User: How does a small helical protein grip a surface where greasy side chains, which favor burial, lie among charged and polar ones, which need water or a partner? The target is an acyl-CoA dehydrogenase family protein from an unclassified Novosphingobium, possibly a single domain of it.

Target sequence: MSNPGMDADVFEQFIDQLKRYVRDRLLPAEAQVIADDRIPDDLLAEMRDMGLFGLTMPVEYGGSGMNVSQYVETIRVLSYALPAYRSITSINLGMVCSALVKSGTEEQKAEWLPRLAAGEIA

Starting minibinder, 90 residues: SEKEVVKQFKKDLEKVLEEAKKAPKTAKDFASFALKIADLFVKYVLENGSDNDKFYEELFDLMDEAADKLFKLHPKAFSELLREYLESNS

This is the structural model for those sequences.
Amino acid sequence: MSNPGMDADVFEQFIDQLKRYVRDRLLPAEAQVIADDRIPDDLLAEMRDMGLFGLTMPVEYGGSGMNVSQYVETIRVLSYALPAYRSITSINLGMVCSALVKSGTEEQKAEWLPRLAAGEIA
Amino acid sequence: SEKEVVKQFKKDLEKVLEEAKKAPKTAKDFASFALKIADLFVKYVLENGSDNDKFYEELFDLMDEAADKLFKLHPKAFSELLREYLESNS
């Protein structure tokens, strides 16, 4: 990964926001997520607004451009809550986004990467 | 040691890729193996604390390389996975 990373002050603010989000929204919803075997649409919308589906995607495609250290810290915070929350972000970041960045045509990247970074998936 | 953890992580990734070579070549199986690769990275990050950024960079690079190898095994399955994501939003 070749991302330079988010600005340090911006990343610190993001991490503080994420810790509050885990405490106030993700943890309280866990019983519902387990019972329904799905993440509620309002939580998905909030996660999209926070950029959780594009953490390591380059900024030119609408991602946050995190470096590995920032990504690891983000995973640690998110992992205080159910694995389901981080698993959905892992699909966007790990495989589909990485393969498109490496092997997609410029047309595919321009069409798909911003949508994937925005969390426009099921 | 960190070198031993990295070596074991590489072996675990290679095992997933060997399983992927033997599995059906569908978008569902591609997504399943992609998730296994990502979950291994998270497992190793959570189980192994380190002050060494290069340790995490090595784990990430190995995960990324495994993801690329998975794509190269089944590039049509990758294309089908993308189409499936689009249809779920239509």
């Amino acid at each position: 990964m070749s991302n330079p990373g988010m600005d340090a002050d911006v990343f610190e603010q993001f991490i503080d926001q994420l810790k509050r989000y885990v405490r106030d929204r993700l943890l309280p919803a866990e019983a519902q997520v387990i019972a329904d075997d799905r993440i509620p649409d309002d939580l998905l919308a909030e996660m999209r607004d926070m950029g959780l589906f594009g953490l390591t995607m380059p900024v030119e495609y609408g991602g946050s451009g995190m470096n590995v250290s920032q990504y690891v810290e983000t995973i640690r915070v998110l992992s205080y809550a159910l694995p389901a929350y981080r698993s959905i972000t892992s699909i966007n970041l790990g495989m589909v986004c990485s393969a498109l960045v490496k092997s997609g045509t410029e047309e595919q990247k321009a069409e798909w990467l911003p949508r994937l970074a925005a969390g426009e998936i099921a | 040691s960190e070198k031993e953890v990295v070596k074991q992580f590489k072996k675990d990734l290679e095992k997933v890729l060997e399983e992927a070579k033997k599995a059906p070549k569908t978008a569902k199986d591609f997504a399943s193996f992609a998730l296994k690769i990502a979950d291994l990275f998270v497992k190793y990050v959570l189980e192994n604390g380190s002050d060494n950024d290069k340790f995490y960079e090595e784990l990430f690079d190995l995960m990324d390389e495994a993801a690329d190898k998975l794509f190269k095994l089944h590039p049509k399955a990758f294309s089908e996975l993308l189409r499936e994501y689009l249809e779920s939003n239509s």

Advisor: The binder's second and third helices lie against a mostly helical face of the target. All structures and outcomes here are computed, with no experimental confirmation. Each variant is compared with the baseline, the best design so far.

User: What is expected with lysine in place of the binder's Gly49 and histidine in place of Asp64?

Advisor: Binding is likely comparable to the baseline. Position 49, in a loop, only skims the target's Arg76 either way. His64 keeps the hydrogen bond to the target's Ser98 and rests against it, but loses the salt bridge to Lys102, so that charge pair seems dispensable.

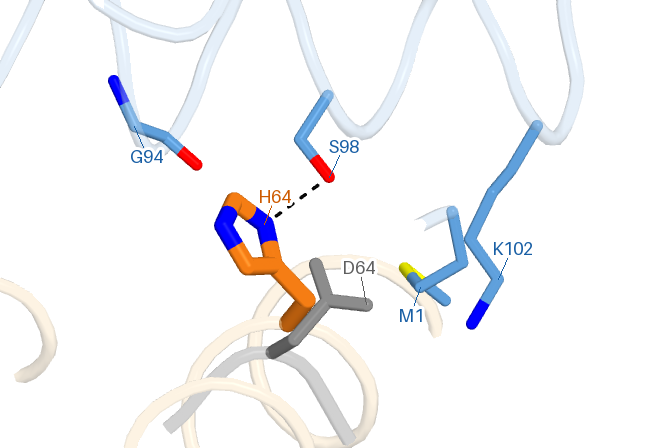
Histidine (orange) in place of Asp64 (gray), with the target's Met1, Gly94, Ser98 and Lys102 in blue. Each close-up shows one of several predicted models, with close polar atoms joined by dashes; some don't hold up in repeat predictions, and the text doesn't count them.

User: With tyrosine in place of Val45 and glutamate in place of Asp64, does predicted binding drop?

Advisor: Yes, steeply, and the binder cannot be placed reliably. Val45, on the second helix, normally nestles against the target's Val72. A bulky ring may not fit there, though this pair alone cannot assign blame.

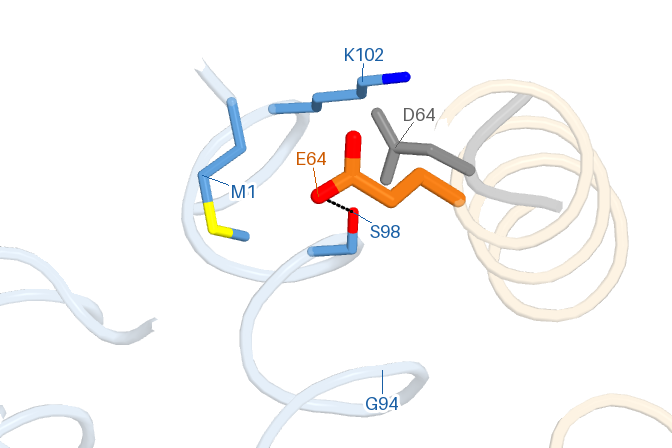
Glutamate in place of Asp64, near the target's Met1, Ser98 and Lys102.

User: Would leucine in place of both Val45 and Ala67 beat the baseline?

Advisor: Probably not; it should fall far short. Leu45 still meets the target's Val72, but its backbone hydrogen bond to Arg76 goes. Leu67 lies against the target's Gly94 instead of Met95. The binder's Phe41 and Phe60 lose the target's Ile75 and Tyr71 respectively, suggesting that extra bulk pries the surfaces apart.

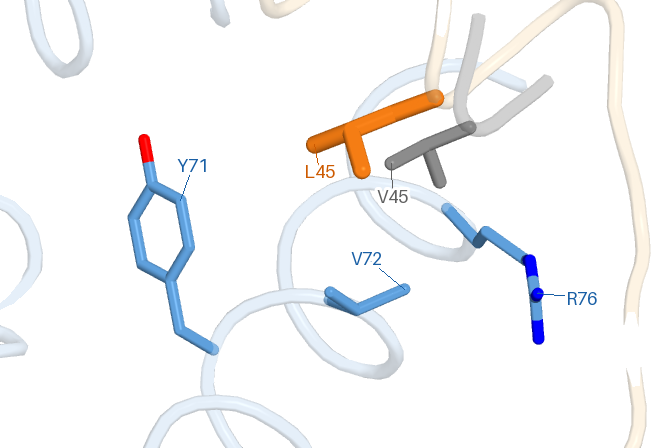
Leucine in place of Val45, with the target's Tyr71, Val72 and Arg76.

User: What follows from lysine in place of Val45 and leucine in place of Asn89?

Advisor: Predicted binding becomes much weaker, with no trustworthy arrangement of the complex. Lysine would bring positive charge near the target's Val72 and Arg76, while leucine cannot copy Asn89's side-chain hydrogen bonding at the backbone of the target's Glu120. Every replacement of Val45 has fared badly, though always alongside another mutation.

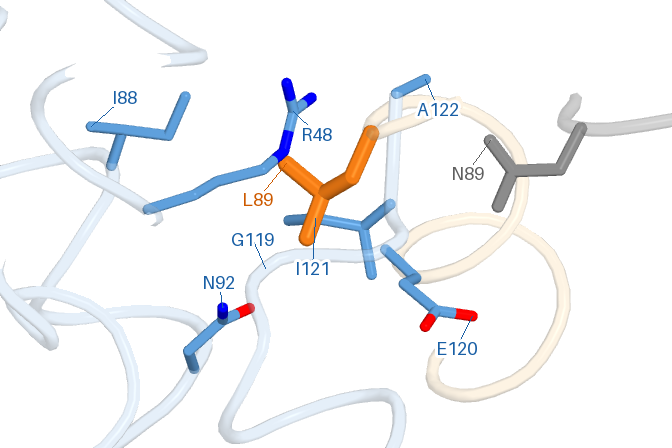
Leucine in place of Asn89, overlaid on the baseline pose near the target's Gly119, Glu120 and Ile121.

User: What is the outlook for alanine in place of Tyr56 and leucine in place of Phe60?

Advisor: Binding is likely far poorer. On the third helix, Tyr56 covers the target's Val72 and hydrogen-bonds to Arg76, while Phe60 lies against the target's Val68 and Tyr71. The smaller replacements make only glancing contact, presumably leaving this hydrophobic patch poorly covered.

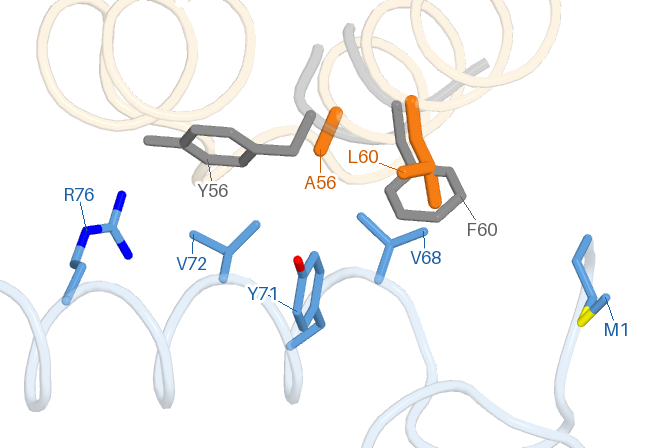
Alanine in place of Tyr56 and leucine in place of Phe60, with the target's Val68, Tyr71, Val72 and Arg76.

User: Does binding fall with glutamine in place of Leu35 and aspartate in place of Ala77?

Advisor: No, it is predicted to climb, and this variant becomes the baseline. Position 35 just brushes the target's Ser87 and Ile91 before and after, and position 77 has no lasting contact, so their own contacts don't explain it. The gains lie elsewhere: the binder's Ser79 and Leu82 engage the target's Trp112, and the binder's Arg83 forms a salt bridge with the target's Glu111.

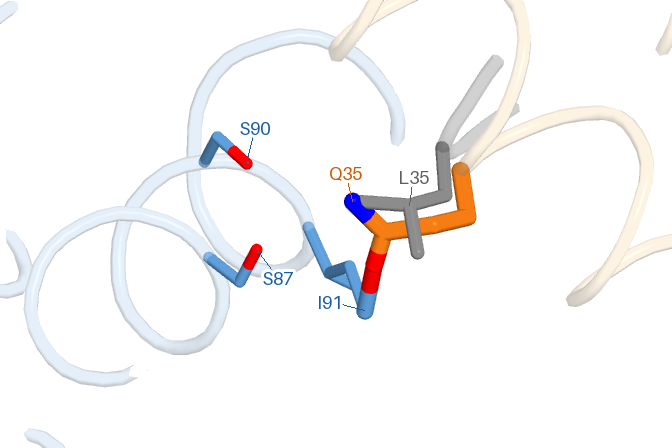
Glutamine in place of Leu35, with the target's Ser87, Ser90 and Ile91.

User: Would proline in place of Gly49 and asparagine in place of Phe78 outdo that baseline?

Advisor: Probably not; they should be even. Pro49 stays marginal to the target's Arg76. Asn78 gives up the ring's contact with the target's Leu100 and only grazes Gln108. The binder's Phe30 and Gln35 pick up the target's Met95 and Ser87 backbone respectively, which may compensate.

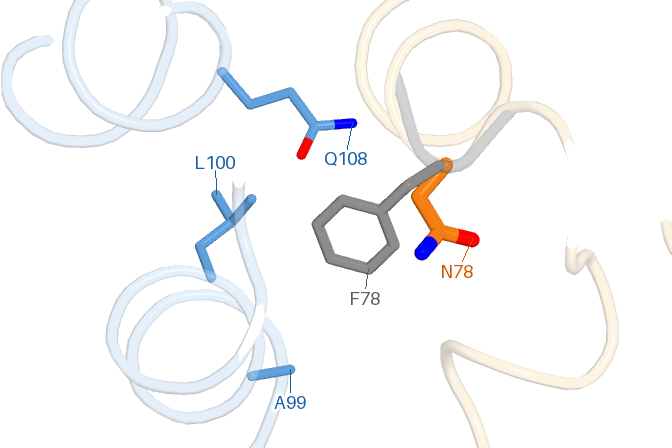
Asparagine in place of Phe78, with the target's Ala99, Leu100 and Gln108.

User: What comes of lysine in place of Glu57 and asparagine in place of the binder's Ser79?

Advisor: Predicted binding is essentially unchanged. Lys57 loosens the contact with the target's Val68, and Asn79 hydrogen-bonds to the target's Gln108 instead of Trp112. One polar partner apparently serves about as well as another.

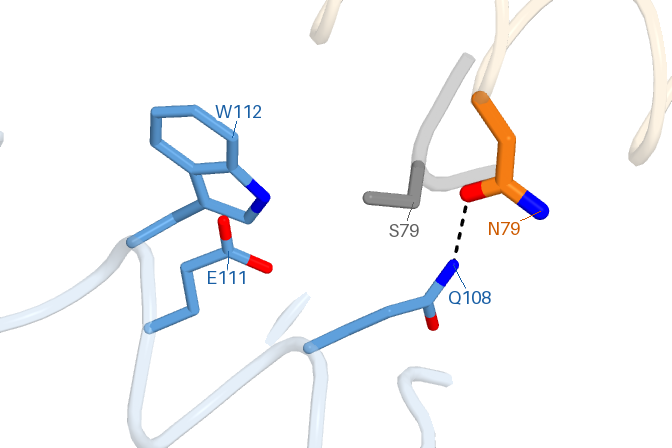
Asparagine in place of the binder's Ser79, with the target's Gln108, Glu111 and Trp112.

User: How should glycine in place of Leu46 and glutamine in place of Phe78 compare?

Advisor: Binding is likely badly impaired, and the binder shifts on the target. Glycine removes the side chain lying against the target's Arg76 and Ser79, and may also loosen the helix. Gln78 loses the target's Leu100, but so did Asn78 without evident cost, making Leu46 the likelier cause.

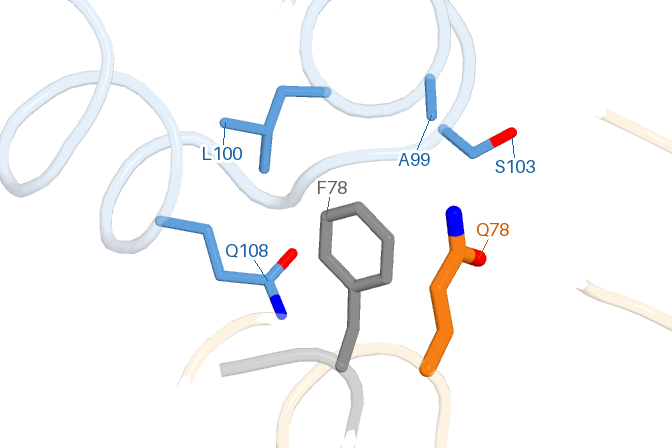
Glutamine in place of Phe78, with the target's Ala99, Leu100, Ser103 and Gln108.

User: Does binding suffer with valine in place of Gln35 and leucine in place of the binder's Ser90?

Advisor: Yes, it is predicted to drop. Val35 loses even the light touch on the target's Ser87 and Ile91, while Leu90, at the binder's tip, scarcely reaches the target's Ile121 and Ala122. The binder's Ser79 also loses its hydrogen bond to the target's Trp112. The new hydrophobic groups seem to find little to bury against.

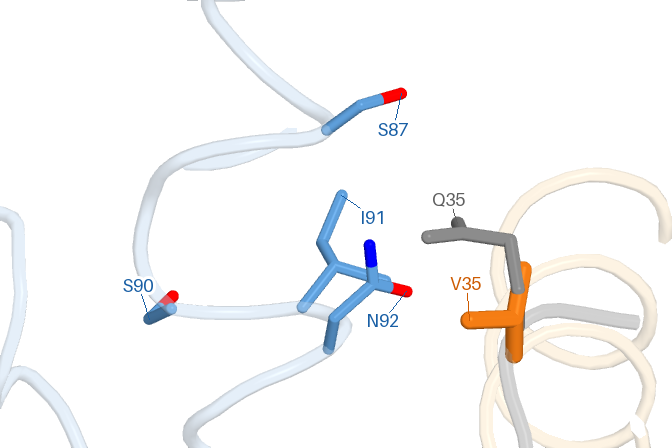
Valine in place of Gln35, with the target's Ser87, Ser90, Ile91 and Asn92.

User: Would threonine in place of the binder's Ser50 and Ser79 come out ahead?

Advisor: Probably not; a tie is expected. Loop position 50 remains at the fringe of the target's Arg76. Thr79, like asparagine, trades the target's Trp112 for Gln108, again suggesting latitude for small polar residues.

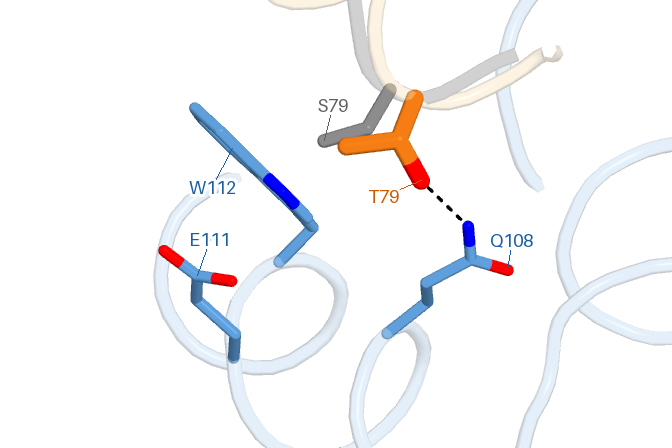
Threonine in place of the binder's Ser79, with the target's Gln108, Glu111 and Trp112.

User: What is the effect of leucine in place of Phe41 and arginine in place of Leu82?

Advisor: Predicted binding becomes far weaker, and no dependable pose emerges. In the baseline, Phe41 sits against the target's Tyr71 and Ile75, and Leu82 against the target's Trp112. Shrinking one hydrophobic contact or charging the other could each be responsible.

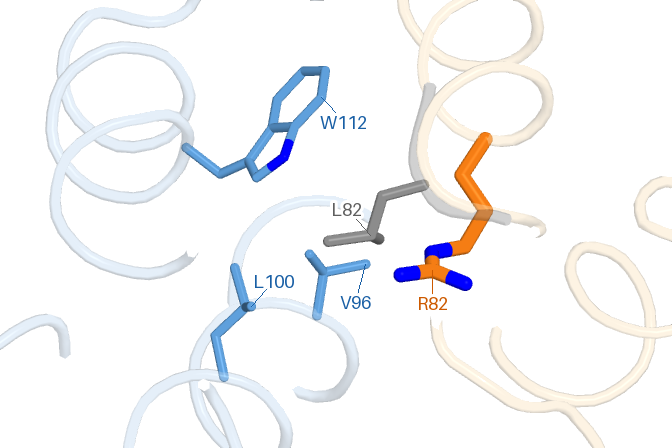
Arginine in place of Leu82, overlaid on the baseline pose with the target's Val96, Leu100 and Trp112.

User: What is expected of methionine in place of Ala34 and asparagine in place of Phe78?

Advisor: Binding is likely comparable. Met34 settles onto the target's Gly94 and Met95, extending alanine's faint contact, while Asn78 leaves the target's Leu100. The binder's Phe41, Phe60 and Ala67 all lose some packing, so gains and losses may cancel.

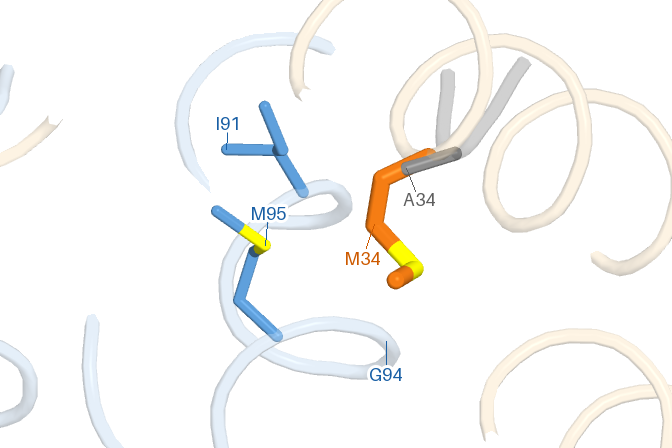
Methionine in place of Ala34, with the target's Ile91, Gly94 and Met95.

User: With isoleucine in place of Tyr56 and valine in place of Phe60, does binding decline?

Advisor: Yes, sharply in the prediction. Both replacements touch the target's Val68, but Ile56 abandons the target's Val72 and Arg76, and Val60 no longer reaches its Tyr71. Hydrophobicity alone seems insufficient without the rings' reach or the tyrosine hydroxyl.

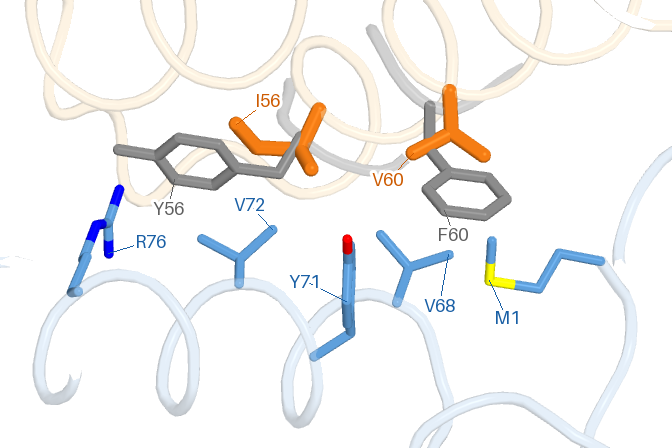
Isoleucine in place of Tyr56 and valine in place of Phe60, with the target's Val68, Tyr71, Val72 and Arg76.

User: Would aspartate in place of Ala38 and asparagine in place of Asp39 surpass the baseline?

Advisor: Probably not; they should be level. Both positions start with only slight contact. Asp38 gains a salt bridge to the target's Arg86 and a hydrogen bond to its Ser90, and Asn39 also bonds to that arginine. These bonds may merely repay the cost of shedding water.

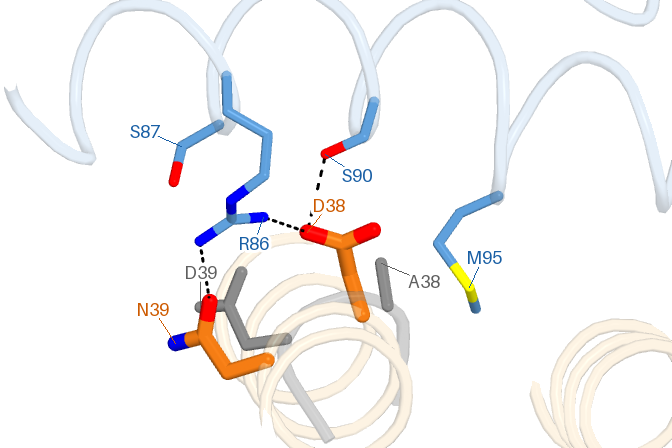
Aspartate in place of Ala38 and asparagine in place of Asp39, with the target's Arg86, Ser87 and Ser90.

User: What results from glutamate in place of Asp64 and arginine in place of Lys72?

Advisor: Predicted binding becomes stronger, making this the baseline. The longer Glu64 keeps the hydrogen bond to the target's Ser98, rests against it, and reaches the backbone of the target's Met1. Arg72 bonds to the target's Ser103, where lysine had no stable contact. Extra reach plausibly helps, though neither mutation is isolated. Glu64's presence here also points to Tyr45 as the earlier problem.

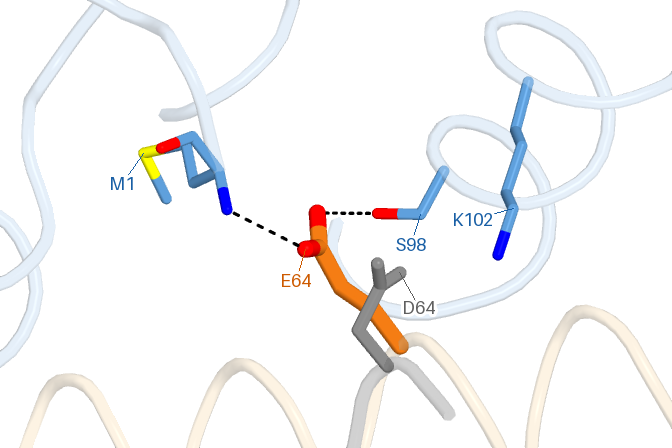
Glutamate in place of Asp64, with the target's Met1, Ser98 and Lys102.

User: Which design ranks best overall, and what does this target want?

Advisor: That last variant, which has a confidently modelled interface and carries glutamine in place of Leu35, glutamate in place of Asp64, arginine in place of Lys72 and aspartate in place of Ala77.

Final sequence: SEKEVVKQFKKDLEKVLEEAKKAPKTAKDFASFAQKIADLFVKYVLENGSDNDKFYEELFDLMEEAADKLFRLHPKDFSELLREYLESNS

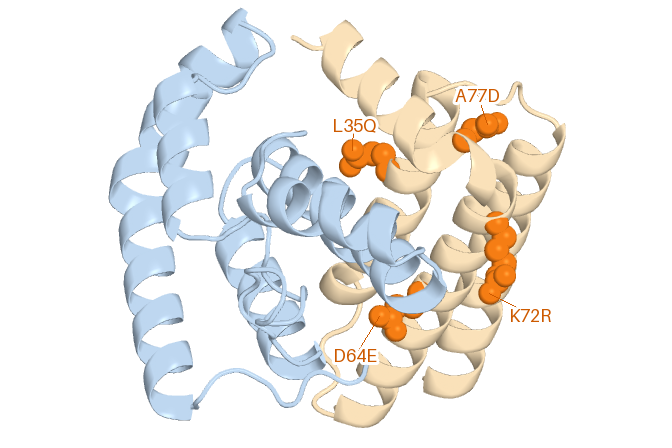
The final complex, with the target pale blue, the binder pale orange and side chains that differ from the start as orange spheres.

Because mutations come in pairs, single-position preferences are inferences. The predictions favor close packing over the target's Val68, Tyr71, Val72, Ile75 and Arg76, supplied by the binder's aromatic Phe41, Tyr56 and Phe60, compact Val45 and aliphatic Leu46. They also favor a small residue at binder position 67 and a hydrophobic one at 82, against the target's Trp112.

Around that core, they favor long polar side chains: the binder's Gln35, Glu64, Arg72 and Arg83, reaching the target's Ser87, Ser98, Ser103 and Glu111 respectively. Binder positions 49, 50, 57, 78 and 79 appear more forgiving. The changes to avoid are shrinking the core rings, stripping Leu46, crowding or charging the hydrophobic contacts, and adding greasy groups where they find no partner.